# Fitting a nanobody to the strands of an ACT domain protein

A site built from β-strands and their connecting loops poses a mixed chemical problem. Nonpolar side chains lie beside hydroxyls, histidines, charged groups and exposed backbone, and a binder must cover the first without leaving the rest short of partners. Here the site belongs to an ACT domain-containing protein from Cryobacterium arcticum, and the binder is a nanobody.

Target sequence: MSGAFRDLSVLLADRPGSLAEFGRILGGAGVSLEGGGVFTHEGVAIAHFLVDHAERGRAALEAHGIGPVTISDVVTLRLDQDLPGQLGAFSQTVADAGISIRVQYSDHDHRLVLVVDPDRQAECLRIAAEWDAAREARHA

Starting nanobody: QVQLVESGGGLVQAGGSLRLSCAASGSISRAIVAGWYRQAPGKQRELVAAIMKYDSKLYADSVKGRFTLSRDNAKNTVYLQMNSLKPEDTAVYYCNVLGDGSYWGQGTQVTVSS

Folding the sequences together gives this model.
Amino acid sequence: MSGAFRDLSVLLADRPGSLAEFGRILGGAGVSLEGGGVFTHEGVAIAHFLVDHAERGRAALEAHGIGPVTISDVVTLRLDQDLPGQLGAFSQTVADAGISIRVQYSDHDHRLVLVVDPDRQAECLRIAAEWDAAREARHA
Amino acid sequence: QVQLVESGGGLVQAGGSLRLSCAASGSISRAIVAGWYRQAPGKQRELVAAIMKYDSKLYADSVKGRFTLSRDNAKNTVYLQMNSLKPEDTAVYYCNVLGDGSYWGQGTQVTVSS
Repeated sequence: MSGAFRDLSVLLADRPGSLAEFGRILGGAGVSLEGGGVFTHEGVAIAHFLVDHAERGRAALEAHGIGPVTISDVVTLRLDQDLPGQLGAFSQTVADAGISIRVQYSDHDHRLVLVVDPDRQAECLRIAAEWDAAREARHA
Repeated sequence: QVQLVESGGGLVQAGGSLRLSCAASGSISRAIVAGWYRQAPGKQRELVAAIMKYDSKLYADSVKGRFTLSRDNAKNTVYLQMNSLKPEDTAVYYCNVLGDGSYWGQGTQVTVSS
């Protein structure tokens, strides 16, 4: 799927207008932002966003001098909104497998989005798939 | 706890070059961000350059094209190559690493004479 959603990450200057410029460049390239956020540390803005067309987004940003850009595969899953503690319960399952969650946010469709180290991606996908299957069974 | 030690500072004439090193006592391969900052007398500490885990980089506008940030994970070291140095680059340069906490080095003096 050429429109598969992935995490796009980059450092931005922590100053007024940096995020607006980031968004304008991606919008001009036809890249949709479907979740994510920005966190600051000591004058640096660390940006992570779920995007369609991540390679197009990277090319557009880098052509405007923003980057290098990193693209990461994600793991997504749904939490049961009727049950409190779901993030904690899922995250504990990931922790029990010895997998560190590097980035976590929600997308615009109520999915939990995770970035893990690439060598743990396949295992984390299996954990998320089992979680989703159990959730679907509860609602069936 | 991570201990950071900067080195490579000194006195250099304008147009010259220096290479700063920031050696960490522990692994930096999993650090979220590592960076170099500088503080001139009477000024606030400012970002010079930063690097993410997967080598995304940010440079202050004043140093773009002249400074190059890199890292060597095997040596747990972050480098700042400073070329075409100017008197306004004179400052104490500090390394910061964000991992399981935020850690600073003690600083290394860079003095650029005109």

All structures and binding outcomes here are computed by a model, not measured. Numbering runs sequentially along each chain and follows no antibody scheme.

At the start, the nanobody's CDR2 lies against target L11, L12, A13, V44, P68 and T70. CDR1 and CDR2 each bring a positive charge near target R102 and D117, while CDR3 and the framework meet target H41, E42 and V44. Each mutant is made from the best design so far, called the incumbent, and compared with it.

## 1. L58P + L98I

L58 in CDR2 rests against target L11, L12, A13 and V44, and L98 in CDR3 touches target H41. The mutant is expected to reduce affinity sharply and is dropped. The model cannot place it reliably on the target, so its contacts are unknown. Proline may distort the backbone and uncover the nonpolar patch, though the isoleucine could also contribute.

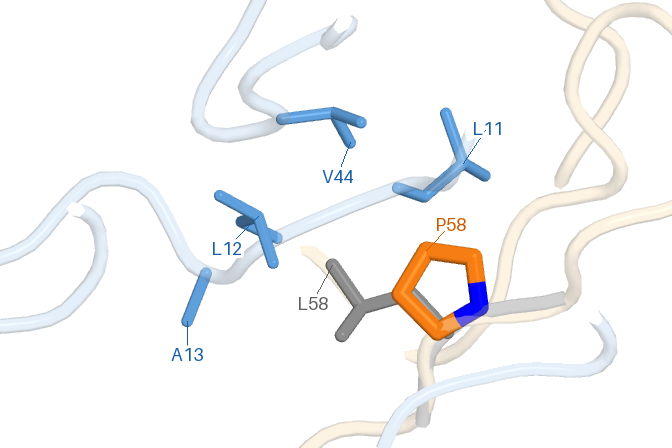
L58P overlaid on the earlier pose near target L11, L12, A13 and V44, with the old side chain gray, the new one orange and target residues blue. Only one of the repeated predictions is pictured each time, with dashes for its possible hydrogen bonds; the text counts only contacts that most of the models share.

## 2. M52E + Y54F

In CDR2, M52 touches target L11, while Y54 lies on target T70 and hydrogen-bonds to it through the backbone. These changes are expected to enhance affinity, and the mutant becomes the incumbent.

E52 still touches target L11, reaches I46, and hydrogen-bonds to target S9 and H48. F54 keeps the backbone bond and settles among target H48, T70, R102, V103 and V115. Nearby, binder K53 trades its salt bridge with target D117 for a bond to the R102 backbone. Glutamate plausibly supplies a polar tip that methionine lacks, and a ring without a hydroxyl may sit more easily beside valines. Their separate shares are unknown.

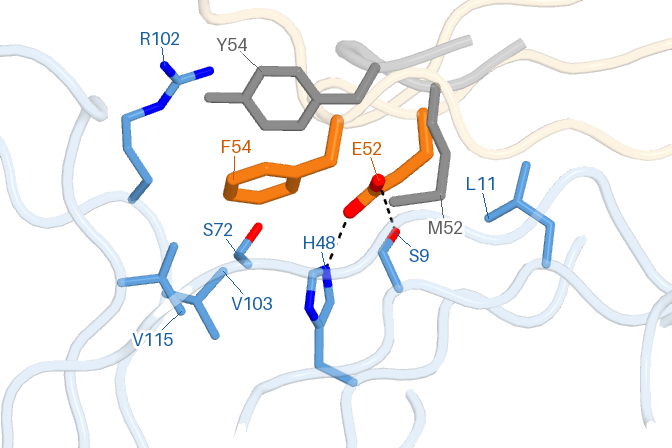
M52E and Y54F with target S9, L11, H48, R102, V103 and V115.

## 3. K53R + S56P

K53 lies against target R102 and bonds to its backbone, and S56, also in CDR2, hydrogen-bonds to target S9 and T70. Reduced affinity is expected, so the incumbent stays. R53 remains beside target R102 without the bond, P56 makes only packing contacts with target S9, V10 and T70, and binder E52 and K57 each lose a hydrogen bond. Proline has no amide hydrogen and restricts the backbone, which probably disturbs pairing with the target.

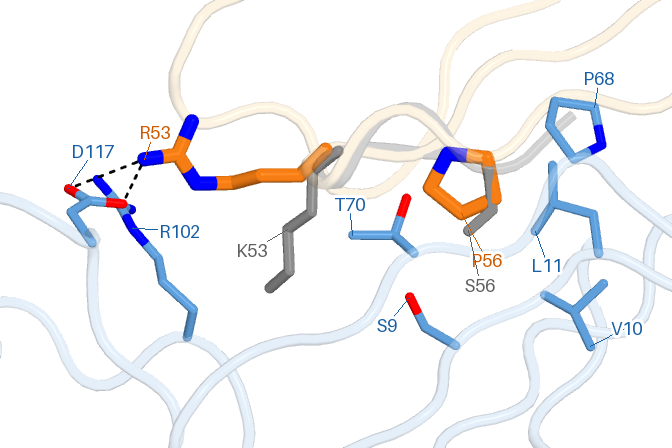
K53R and S56P with target S9, V10, T70 and R102.

## 4. V33T + A50W

V33 in CDR1 touches target H41 and I46, and A50 in CDR2 touches target V44. The prediction is a large reduction in affinity, and neither change is kept. No dependable bound arrangement emerges. Tryptophan may be too large for the space that alanine occupies, and threonine puts a hydroxyl into a largely nonpolar contact.

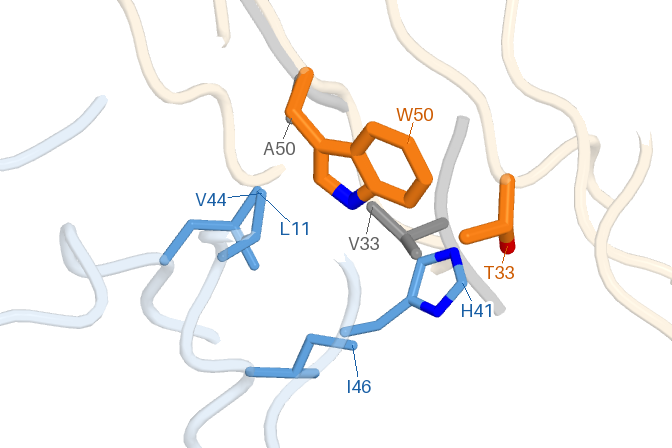
V33T and A50W overlaid on the earlier pose near target L11, H41, V44 and I46.

## 5. R30N + D55G

R30 in CDR1 bonds to target S100 and forms a salt bridge with D117, but sits near the target's positive R102. D55 in CDR2 only grazes target T70. This pair is expected to enhance affinity and is carried forward.

N30 touches and hydrogen-bonds to target R102, and binder K53 regains its salt bridge with target D117. Replacing a repulsive charge with a neutral partner is one likely benefit. G55 adds no contact, but glycine may ease the turn of the loop.

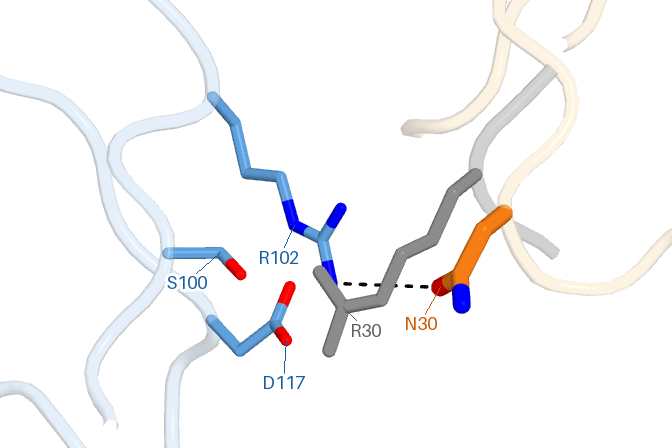
R30N with target S100, R102 and D117.

## 6. G55Y + L58A

G55 lies at the edge of target T70, while L58 covers target L11, L12 and V44. Affinity is expected to be greatly reduced, and the incumbent stands. The model finds no convincing way to seat this mutant. Alanine is probably too short to cover the nonpolar patch, and tyrosine may strain the turn.

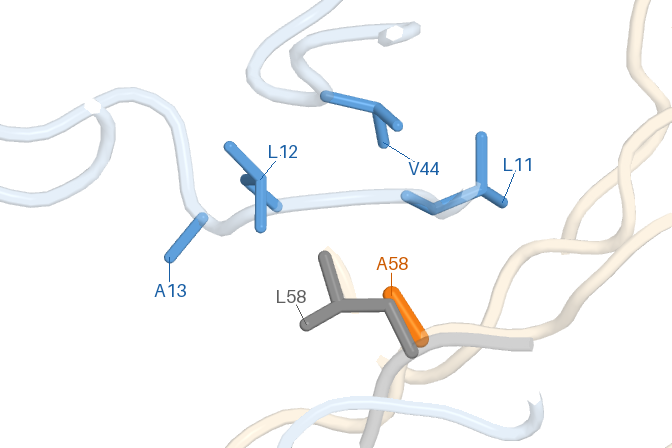
L58A with target L11, L12, A13 and V44.

## 7. E52D + K57I

E52 bonds to target S9 and H48 and touches L11. K57 in CDR2 rests on target P68, with a hydrogen bond between their backbones. The mutant is expected to reduce affinity and is set aside. Both new residues keep the packing but lose the hydrogen bonds, and binder S56 loses its bonds to target S9. Aspartate has the same charge as glutamate but is one carbon shorter, so insufficient reach is a likely cause.

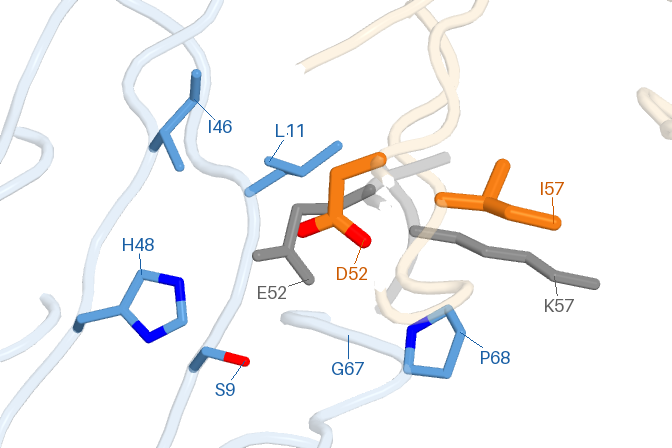
E52D and K57I with target S9, L11, H48 and P68.

## 8. A50L + Y59E

These CDR2 residues make only light contact, A50 with target L11 and V44, and Y59 with target G67 and P68. A steep reduction in affinity is expected, leaving the incumbent in place. L50 presses on target V44, and E59 finds no lasting partner. Binder K57 loses its backbone bond to target P68, and binder L58 leaves target L12. Extra bulk at position 50 may push CDR2 out of place, although the new charge cannot be excluded.

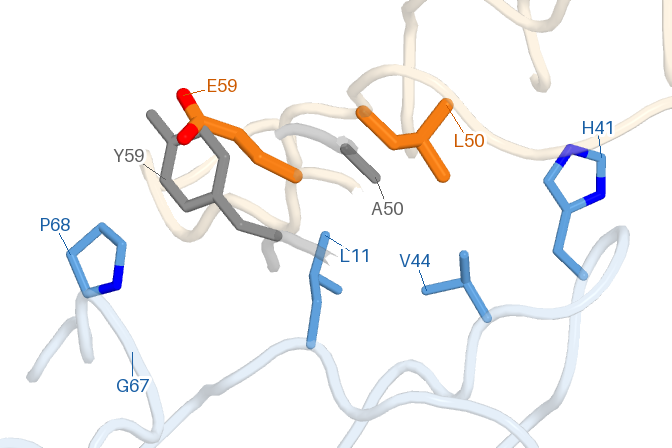
A50L and Y59E with target L11, V44, G67 and P68.

## 9. F54Y + G55Y

F54 sits among target H48, T70, R102 and V115, and G55 brushes target T70. Together the changes are expected to reduce affinity strongly, and both are discarded. Y54 leaves the pocket and merely skims target D117, while Y55 takes over the backbone bond to target T70. The loop appears to shift, perhaps because the pocket disfavors a hydroxyl, the turn disfavors a large side chain, or both.

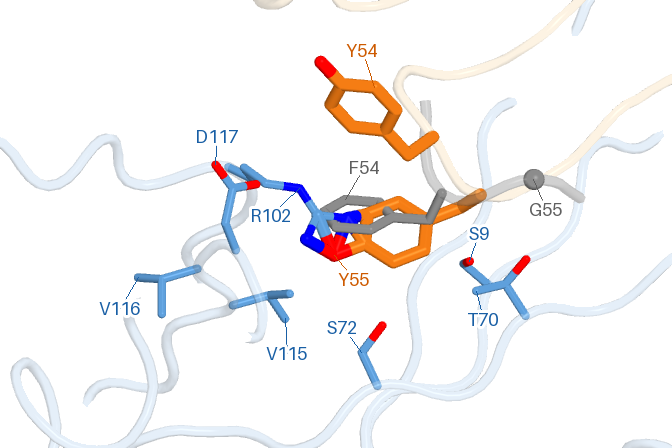
F54Y and G55Y with target T70, R102, V115 and D117.

## 10. S56L + L58V

S56 hydrogen-bonds to target S9 and T70, and L58 lies over target L11, L12 and V44. The incumbent survives, as the mutant is expected to reduce affinity greatly. L56 touches target S9, V10 and L11 but makes none of serine's bonds. V58 gains target A13 and loses V44, and binder N30 and E52 each lose a hydrogen bond. Leucine may crowd the target strand while valine spans the neighboring patch less well.

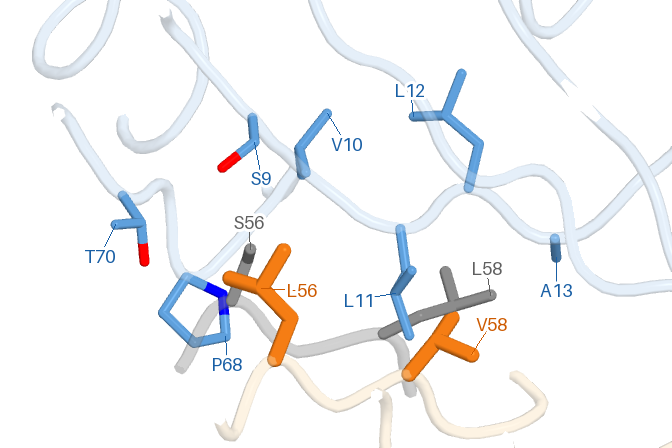
S56L and L58V with target S9, V10, L11, L12, A13 and T70.

## 11. F54L + K57F

F54 fills the pocket lined by target H48, T70, R102 and V115, and K57 pairs with the backbone of target P68. Expected affinity is reduced, so neither change is retained. L54 touches only target R102, and F57 rests on target P68 without the backbone bond. Leucine probably cannot fill the pocket as a flat ring does, though position 57 may share the cost.

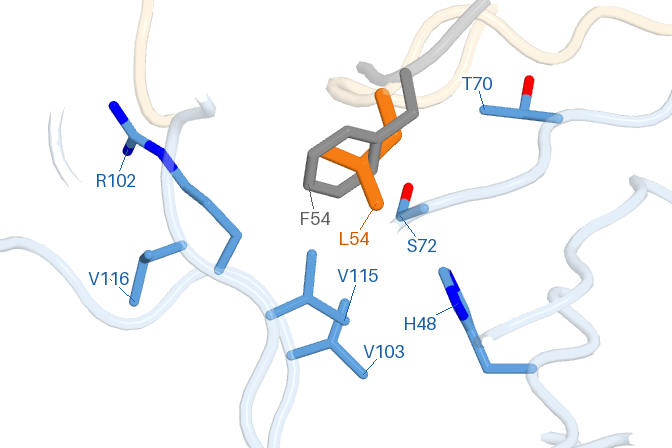
F54L with target H48, T70, R102, V103 and V115.

## 12. K57I + G99L

K57 contacts target P68, whereas G99 in CDR3 has no steady partner. Affinity is expected to stay about the same, and the incumbent is kept. I57 preserves both the packing and the backbone bond, and L99 makes no lasting contact. The lysine side chain thus seems dispensable, which points to E52D as the main problem in mutant 7.

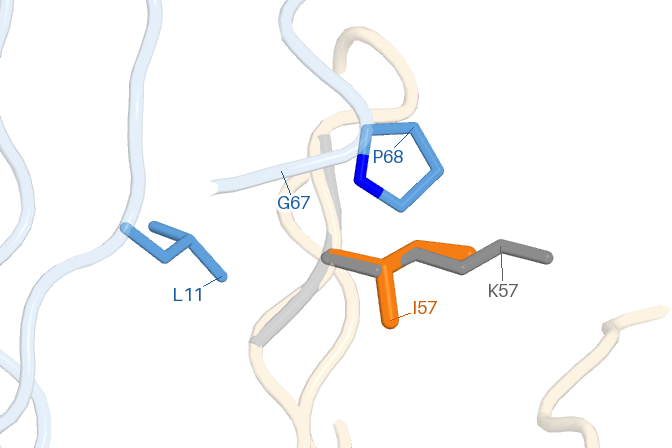
K57I with target L11, G67 and P68.

## 13. N30D + G55H

N30 touches and hydrogen-bonds to target R102, and G55 scarcely meets target T70. This combination is expected to reduce affinity sharply and is rejected. D30 forms a salt bridge with target R102, H55 remains marginal, and binder K57 loses its backbone bond to target P68. The local contacts do not explain so large a loss. Replacing glycine may alter the loop, and a new salt bridge evidently does not guarantee a predicted gain.

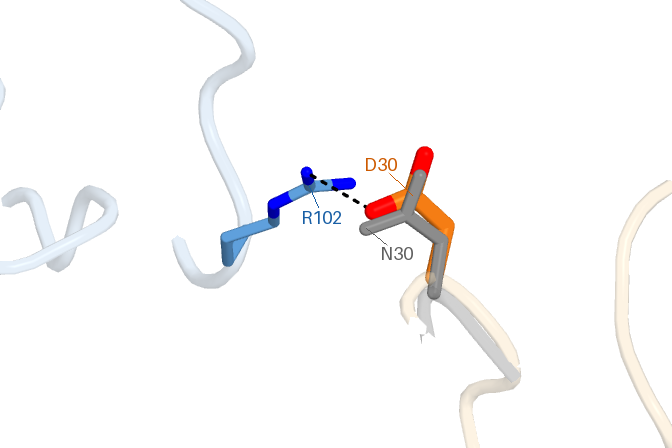
N30D with target R102.

## 14. I51T + E52V

I51 in CDR2 grazes target L11, while E52 bonds to target S9 and H48. The model predicts much reduced affinity, and the incumbent remains. T51 is still peripheral. V52 lies against target L11 and I46, but its side chain cannot hydrogen-bond, and binder S56 also loses its bonds to target S9. Nonpolar contact at position 52 seems a poor substitute for the polar network.

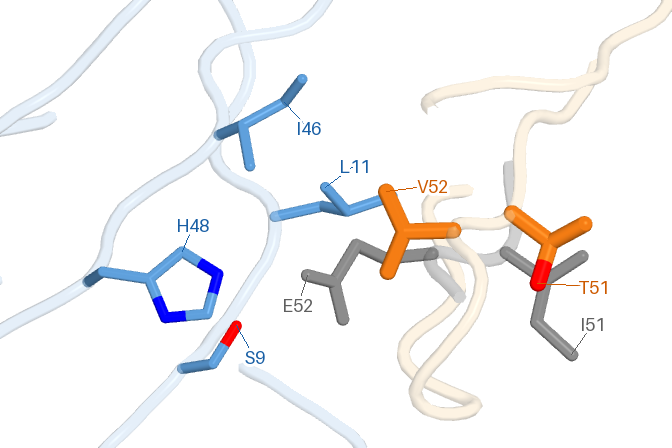
I51T and E52V with target S9, L11, I46 and H48.

## 15. E52T + K57I

E52 links target S9 and H48, and K57 bonds to the backbone of target P68. A large reduction in affinity is expected, so the mutant is dropped. T52 and I57 touch target L11 and P68 respectively, without those bonds. Since mutant 12 tolerates K57I, threonine is the likelier cause: it is polar, but apparently too short.

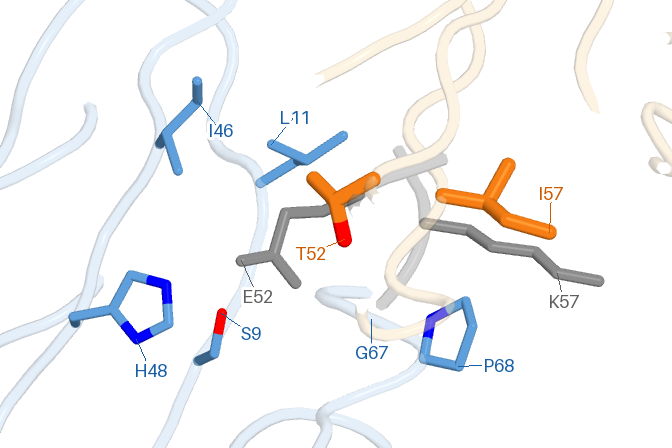
E52T and K57I with target S9, L11, H48 and P68.

## 16. E52D + S56A

E52 and S56 both hydrogen-bond to target S9, and also to target H48 and T70 respectively. The changes are expected to reduce affinity greatly and are not adopted. D52 retains only target L11, A56 makes glancing contacts, and binder K57 loses its backbone bond to target P68. Removing both partners of target S9 at once may loosen this whole stretch of CDR2.

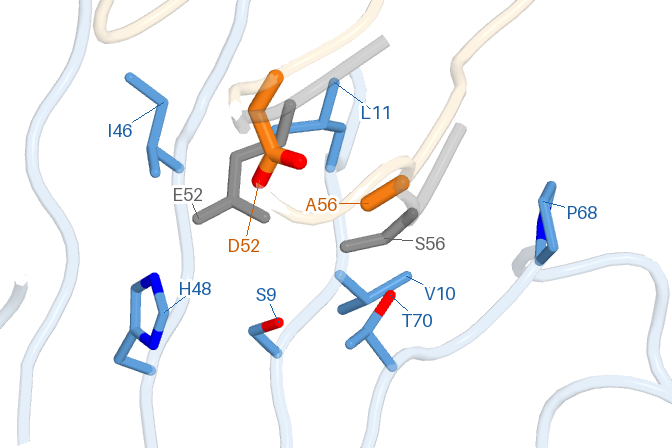
E52D and S56A with target S9, L11, H48, P68 and T70.

## 17. K53R + S56A

K53 lies against target R102 and forms a salt bridge with target D117. S56 bonds to target S9 and, through its own backbone, to target T70. Enhanced affinity is expected, making this mutant the incumbent.

R53 stays beside target R102 but loses the salt bridge. A56 touches target S9 and keeps the backbone bond to T70, while binder F54 gains target V103. With polar bonds lost, the contacts do not fully explain the gain, though the ring may be better seated. Comparison with mutants 3 and 16 suggests that position 56 can give up its hydroxyl if its backbone bond and E52 remain.

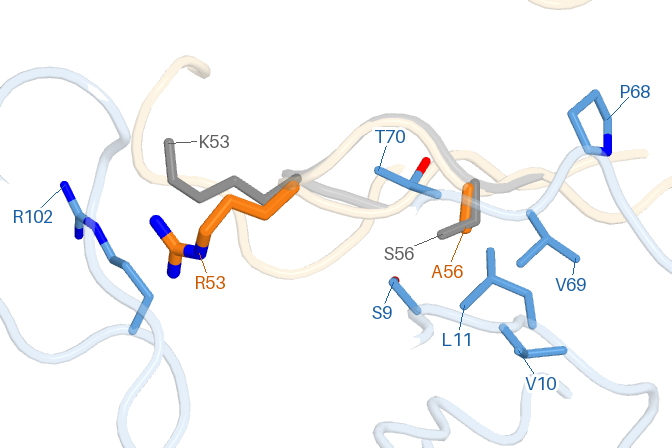
K53R and S56A with target S9, V10, T70 and R102.

## 18. I51A + Y59F

I51 lightly touches target L11, and Y59 skims target G67 and P68. Little change in affinity is expected, and the incumbent stays. A51 remains marginal and F59 has no steady contact, while binder A50 and F54 lose target V44 and V103 respectively. Both changed positions seem to contribute little directly to the interface.

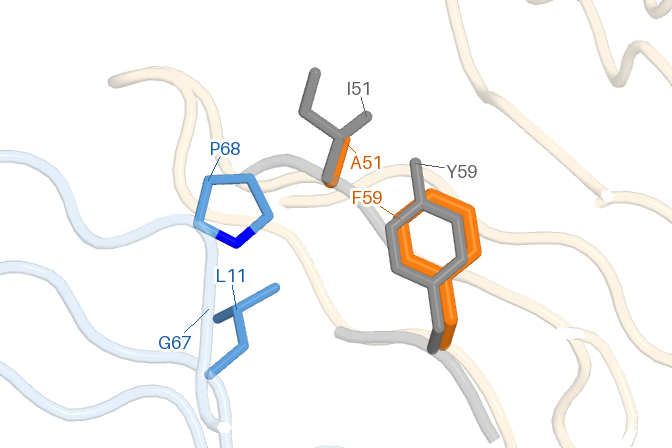
I51A and Y59F with target L11, G67 and P68.

## What this target wants from a binder

The best design is mutant 17, which carries R30N + M52E + K53R + Y54F + D55G + S56A. Together these changes are expected to enhance affinity greatly over the start, and the model is confident of the interface.

Final nanobody: QVQLVESGGGLVQAGGSLRLSCAASGSISNAIVAGWYRQAPGKQRELVAAIERFGAKLYADSVKGRFTLSRDNAKNTVYLQMNSLKPEDTAVYYCNVLGDGSYWGQGTQVTVSS

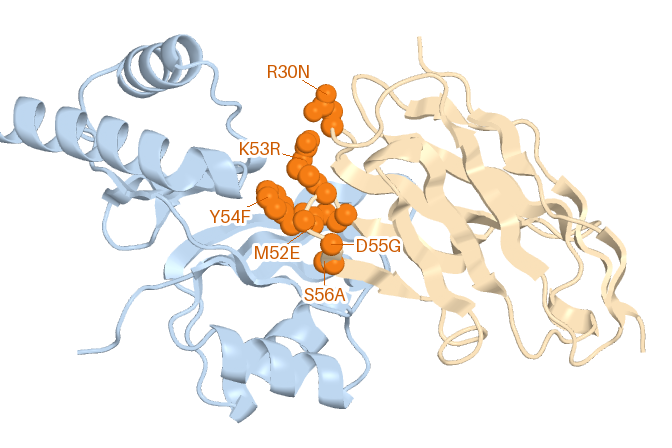
The final complex, with the target pale blue, the binder pale orange and the side chains that differ from the start as orange spheres.

The predictions favor an interface carried by CDR2. At binder position 52 they favor glutamate, which reaches both target S9 and H48. Position 54 does best with phenylalanine in the pocket by target V103 and V115, and position 58 with leucine over target L11, L12 and V44. Small residues at 50, 55 and 56 appear to let the binder's backbone bond to target P68 and T70. Beside target R102, the favored design has a neutral asparagine at 30 and arginine at 53. Binder V33, Y37, L47, N96, L98 and W104 complete the interface around target H41, E42, V44 and I46.

Because the changes come in pairs, these individual preferences are inferences. Within that limit, the predictions argue against shortening 52 or 58, replacing the phenylalanine at 54, adding bulk at 50, 55 or 56, and placing proline at 56 or 58.